# Antibody Fv swaps against a bacterial ATP synthase delta/epsilon domain

The target was a bacterial ATP synthase F1 complex delta/epsilon subunit N-terminal domain-containing protein.

Target sequence: MKKFKFELVGIEKNYLEEEIEALICETDLGEISILANHHPLITVVKKGEIKIKKNGEIQKILLPFDSILEVKENKARILTMFPI

Starting Fv (heavy chain HC and light chain LC, each numbered sequentially): VH: DVQLQESGPSLVKPSQTLSLTCSVTGDSIIIIISSWIRKFPGNRLEYMGYVILKGNTNYNPSLKSRISITRDTSKNQYYLDLNSVTTEDTATYYCANGPYVYWGQGTLVTVSA VL: DIVLTQSPATLSVTPGNSVSLSCRASQSVDDNLHWYQQKSHESPRLLIKYASTRASGIPSRFRGRGRGTRFRLSINSVETEDFGMYFCQQVSTPSTTFGGGTKLEIK

All structures and outcomes here are plausible but untested model predictions, not measurements.

## Trial 1: HC Ile32→Leu/Ile33→Thr/Tyr102→Ala

Consider this triple swap: relative to the starting baseline, predicted affinity fell sharply. In CDR-H1, Ile32 had packed against target Leu8, Ile61 and Phe82, and Ile33 against target Pro64. Tyr102 in CDR-H3 had rested on target Leu62. No reliable pose emerged, perhaps because several hydrophobic contacts were reshaped or trimmed at once.

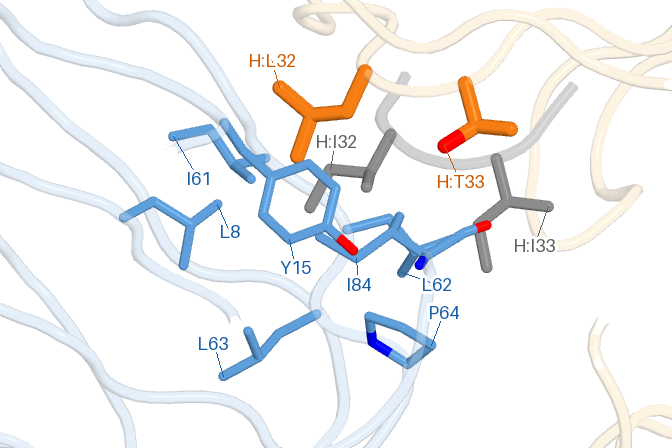
HC Ile32→Leu/Ile33→Thr near target Leu8, Ile61 and Pro64, with old side chains gray, new ones orange and target residues blue. Each close-up shows one of several predicted models, with close polar atoms joined by dashes; the text goes by what most predictions agree on, which may be fewer bonds.

## Trial 2: HC Gly98→Pro/LC Val91→Ile

What this pair did to predicted binding was strengthen it. HC Gly98 had lacked a steady contact, whereas proline packed on target Pro64 and may have stiffened CDR-H3. LC position 91 traded a faint touch on target Phe65 for one on Lys47. Despite losses elsewhere, including the salt bridge from LC Asp31 to target Lys47, this became the baseline.

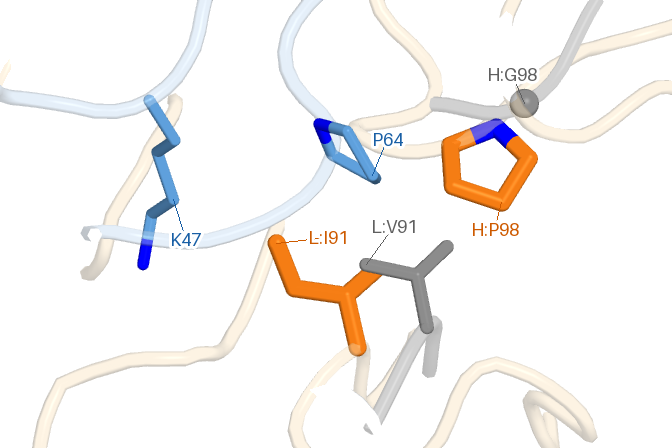
HC Gly98→Pro/LC Val91→Ile with target Lys47 and Pro64.

## Trial 3: HC Ile32→Gly/Ile33→Leu/Pro98→Gly

Re: these swaps, the Fv was predicted to bind far more loosely. Ile32 had nestled among target Leu8, Tyr15, Ile61 and Pro64, and both Ile33 and Pro98 had leaned on that same proline. The variant had no trustworthy pose. Two glycines probably left gaps and loosened the loops, though neither was tested alone.

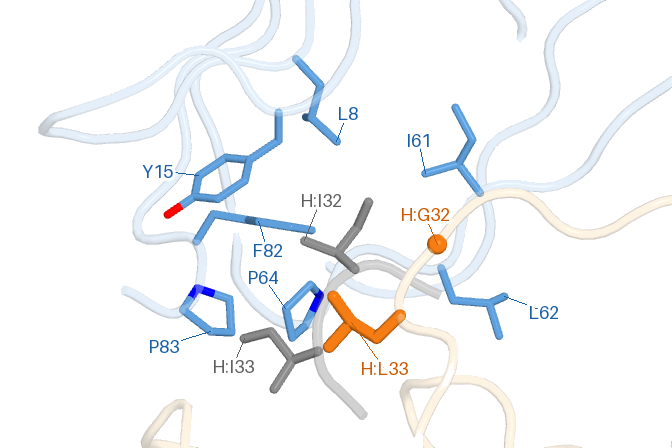
HC Ile32→Gly/Ile33→Leu near target Leu8, Tyr15, Ile61 and Pro64.

## Trial 4: HC Ile29→Asn

As a variant of the baseline, Ile29→Asn was a much weaker binder in the model. The isoleucine had lain against Lys60 and Ile61 on a target strand, and without it no convincing pose was found. A polar amide is presumably a poor partner for this nonpolar surface.

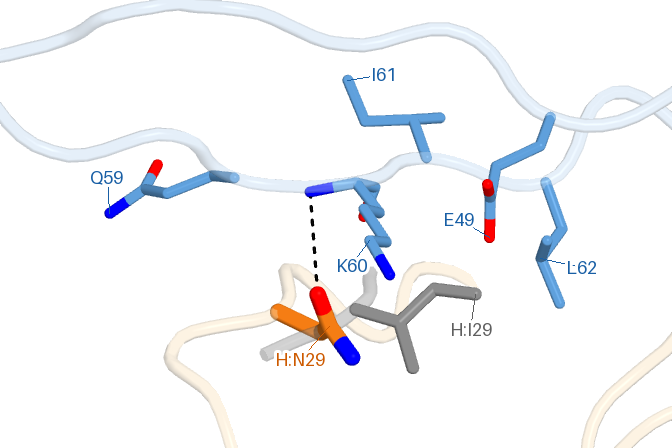
HC Ile29→Asn beside target Lys60 and Ile61.

## Trial 5: LC Asn32→Thr

Predicted binding after Asn32→Thr was weaker. This CDR-L1 asparagine had hydrogen-bonded to target Lys47, while threonine made no lasting contact, probably because its hydroxyl has less reach. Packing also rearranged: HC Leu53 left target Tyr15, and LC Pro94 moved from target Phe65 to Pro83.

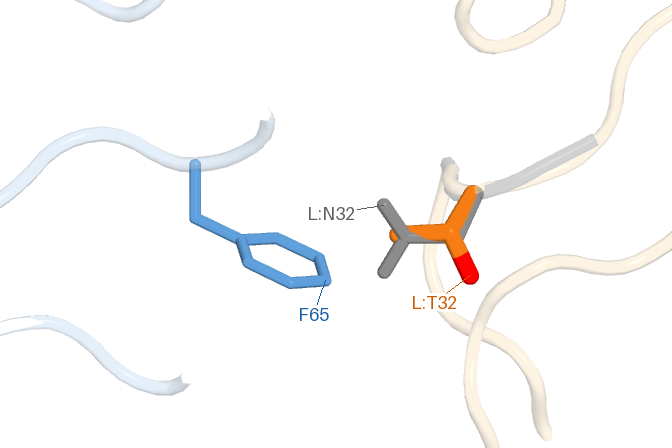
LC Asn32→Thr with target Phe65, the old binder overlaid on the new pose.

## Trial 6: HC Asp27→Glu

Consider Asp27→Glu: computed affinity dropped far below the baseline. Aspartate had both packed against target Lys60 and formed a salt bridge with it. Glutamate kept the charge yet gave no dependable pose, suggesting that side-chain length mattered too.

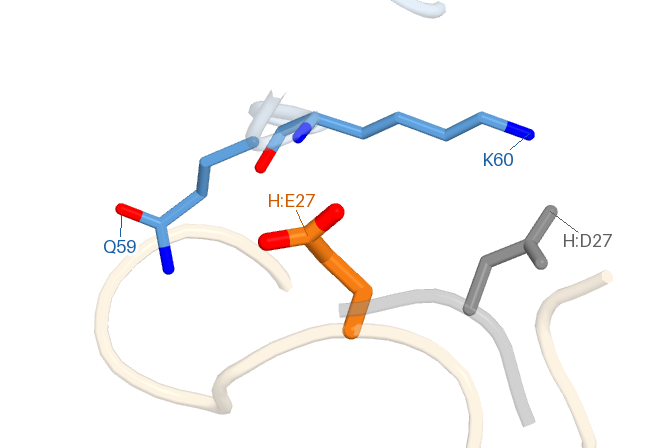
HC Asp27→Glu near target Gln59 and Lys60, the variant overlaid on the earlier pose.

## Trial 7: HC Asn56→Gly

What Asn56→Gly did to modelled binding was improve it. This CDR-H2 asparagine had hydrogen-bonded to target Lys13 in the starting design but had no steady partner in the baseline. Glycine only grazed target Glu12, while nearby HC Ile52 gained packing on target Phe82. Dropping an idle side chain may have let the loop settle. The swap was carried forward.

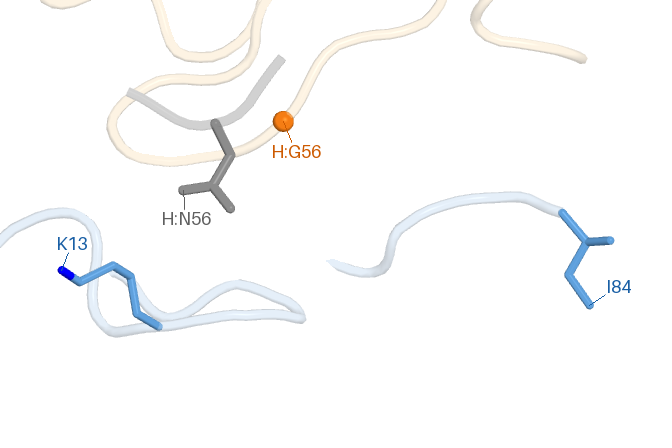
HC Asn56→Gly with target Lys13 and Ile84.

## Trial 8: HC Tyr50→Lys/Leu53→Arg

Re: this CDR-H2 pair, the predicted hold on the target was much looser. Tyr50 had packed on target Phe82 and Leu53 on target Tyr15. The model could not place the variant with confidence. Long, charged side chains plausibly suited these aromatic contacts poorly.

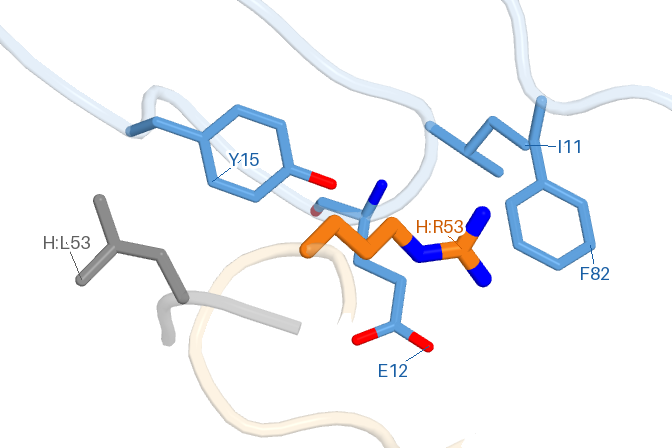
HC Leu53→Arg near target Glu12 and Tyr15, the variant overlaid on the earlier pose.

## Trial 9: HC Tyr102→Ala/LC Ser92→Gln/Pro94→Val

As a variant of the baseline, this was a far weaker predicted binder. HC Tyr102 had hydrogen-bonded to target Glu49 while covering Leu62, a double role that alanine cannot fill. In CDR-L3, Pro94 had packed on target Phe65 and Pro83, and Ser92 had brushed the latter. With no reliable pose, the blame could not be apportioned.

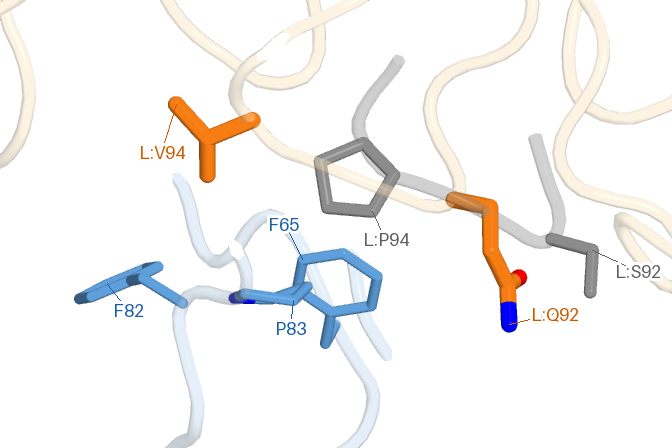
LC Ser92→Gln/Pro94→Val near target Phe65 and Pro83.

## Trial 10: LC Tyr50→Ile/Ser52→Thr/Ser92→Leu

Predicted binding after these swaps was stronger. Ile50 packed on target Lys47 as the tyrosine had, position 52 still had no steady contact, and Leu92 gave up serine's faint touch on target Pro83. Elsewhere, HC Ser28 gained a backbone hydrogen bond to target Gln59. The local contacts did not explain the gain. All three swaps joined the baseline.

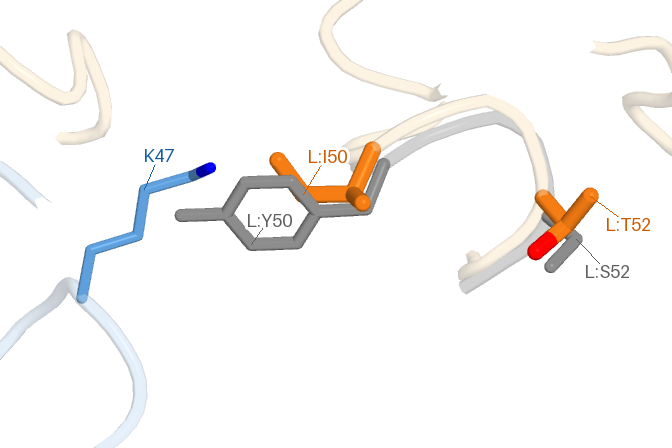
LC Tyr50→Ile/Ser52→Thr beside target Lys47.

## Trial 11: HC Asp27→Gly/Ser28→Ile

Consider this CDR-H1 pair: predicted affinity was greatly lowered. Gly27 lost the salt bridge and packing with target Lys60. Ile28 kept the backbone pairing with that lysine but merely packed on target Gln59, where serine had made hydrogen bonds. HC Ile30 also lost contact with that glutamine. Packing apparently could not replace the polar contacts.

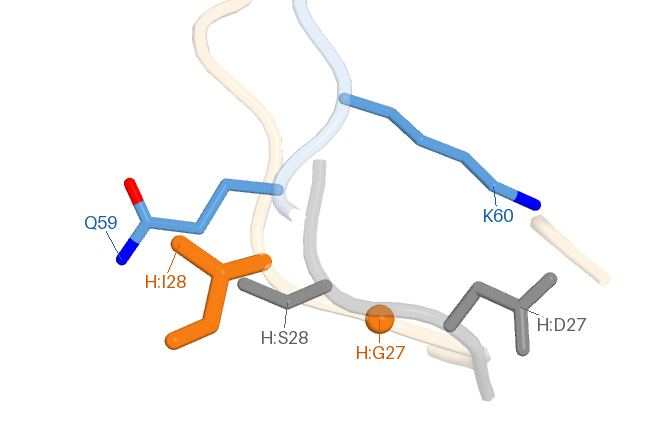
HC Asp27→Gly/Ser28→Ile with target Gln59 and Lys60.

## Trial 12: HC Ser28→Gly/Ile33→Gly

What these glycines did to computed binding was weaken it. Gly28 retained the backbone bonds to target Gln59 and Lys60 but lost serine's additional bond to Gln59. Gly33 only skimmed target Pro64, whereas isoleucine had covered both Pro64 and Phe65. The HC Asp27 salt bridge also vanished, and new packing, including HC Tyr50 on target Phe65, evidently did not compensate.

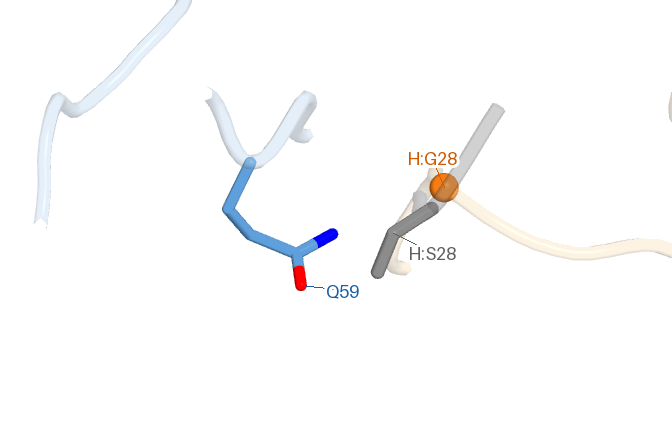
HC Ser28→Gly beside target Gln59.

## Trial 13: HC Ile33→Lys/LC Ile91→Val

Re: this pair, the Fv was expected to bind much more loosely. The pose shifted. HC Lys33 hydrogen-bonded to the backbone of target Pro83 instead of packing on Pro64 and Phe65. LC Val91 barely reached target Pro83 and Ile84, whereas isoleucine had packed on Lys47. HC Ser28 lost its bonds to target Gln59. A charge at a hydrophobic site may have driven the shift, but it was not tested alone.

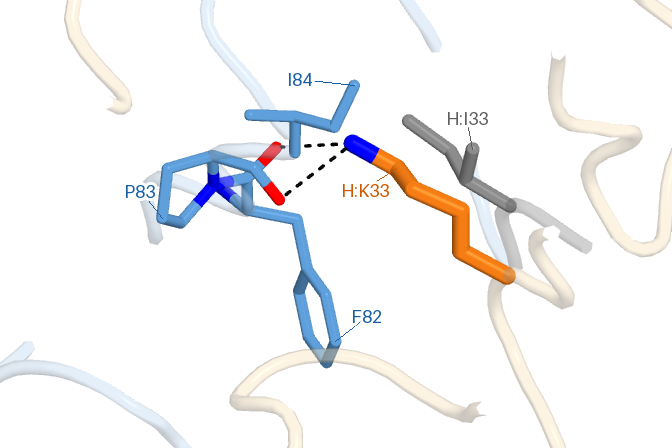
HC Ile33→Lys near target Phe82, Pro83 and Ile84, the old binder overlaid on the new pose.

## Trial 14: HC Ser28→Gly/Tyr50→Phe/LC Ile50→Tyr

As a variant of the baseline, this was a much poorer binder in the model. HC Phe50 still packed on target Ile84, and LC Tyr50 on target Lys47. HC Gly28, however, lost its hydrogen bonds to target Gln59 and Lys60, and the HC Asp27 salt bridge went too. That bridge disappeared in both Gly28 variants, hinting that serine helped position its neighbor.

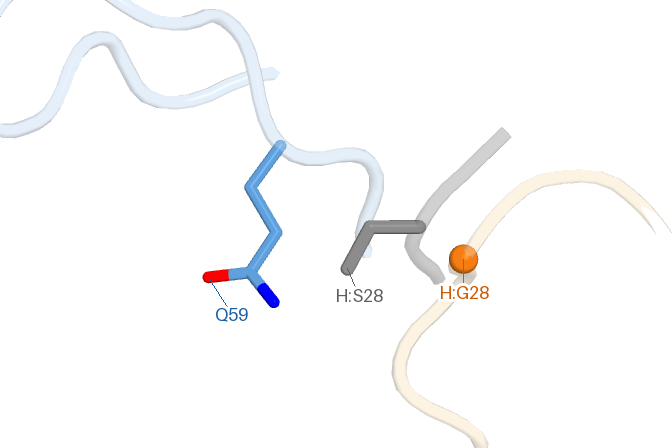
HC Ser28→Gly next to target Gln59.

## Trial 15: HC Pro99→Ala/Tyr102→Ser

Predicted binding after these CDR-H3 swaps was far weaker. Pro99 had packed on target Lys47, Gly48 and Leu62, while Tyr102 had bonded to target Glu49 and also covered Leu62. No credible pose remained. Serine has a hydroxyl but probably lacked the reach, and alanine offered less surface and rigidity than proline.

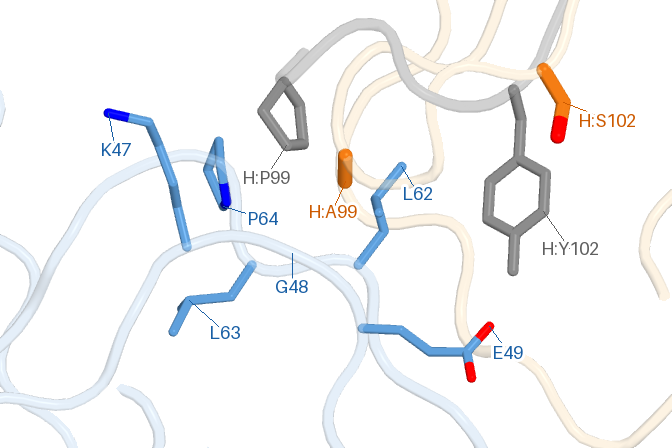
HC Pro99→Ala/Tyr102→Ser near target Lys47, Gly48, Glu49 and Leu62, the variant overlaid on the earlier pose.

## The final design

The best design came from trial 10 and carried HC Asn56→Gly/Gly98→Pro and LC Tyr50→Ile/Ser52→Thr/Val91→Ile/Ser92→Leu. It was predicted to bind far better than the start, with a confidently modelled interface.

Final sequence: VH: DVQLQESGPSLVKPSQTLSLTCSVTGDSIIIIISSWIRKFPGNRLEYMGYVILKGGTNYNPSLKSRISITRDTSKNQYYLDLNSVTTEDTATYYCANPPYVYWGQGTLVTVSA VL: DIVLTQSPATLSVTPGNSVSLSCRASQSVDDNLHWYQQKSHESPRLLIKIATTRASGIPSRFRGRGRGTRFRLSINSVETEDFGMYFCQQILTPSTTFGGGTKLEIK

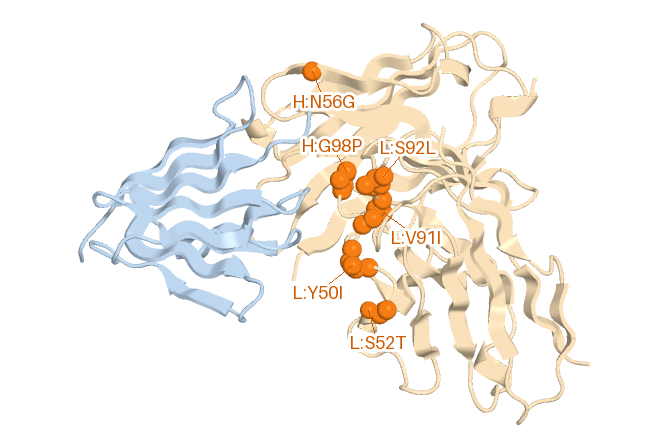
The final complex, target pale blue and binder pale orange, with side chains that differ from the start as orange spheres.

## What this target wanted

The predictions favored a CDR-H1 paired backbone to backbone with the target strand from Gln59 to Leu62. That went with a short acid, HC Asp27, against target Lys60 and a small hydroxyl, HC Ser28, against target Gln59. Isoleucines at HC 29, 30, 32 and 33 covered the largely nonpolar surface around target Leu8, Tyr15, Leu16, Ile61, Pro64 and Phe65.

Beside this, the models favored HC Pro99 and Tyr102 over target Leu62, with the tyrosine reaching target Glu49. Target Lys47 was served by an amide at LC 32 and aliphatic packing from LC Ile50 and Ile91. HC Tyr50, HC Ile52 and LC Pro94 added hydrophobic cover at target Tyr15, Phe65 and Ile84.

The clearest things to avoid, each tested alone, were glutamate at HC 27, asparagine at HC 29 and threonine at LC 32. Combined swaps also argued against shrinking the packing residues or putting charges in their place. The predicted gains came from changing lightly engaged positions and leaving the CDR-H1 sequence intact.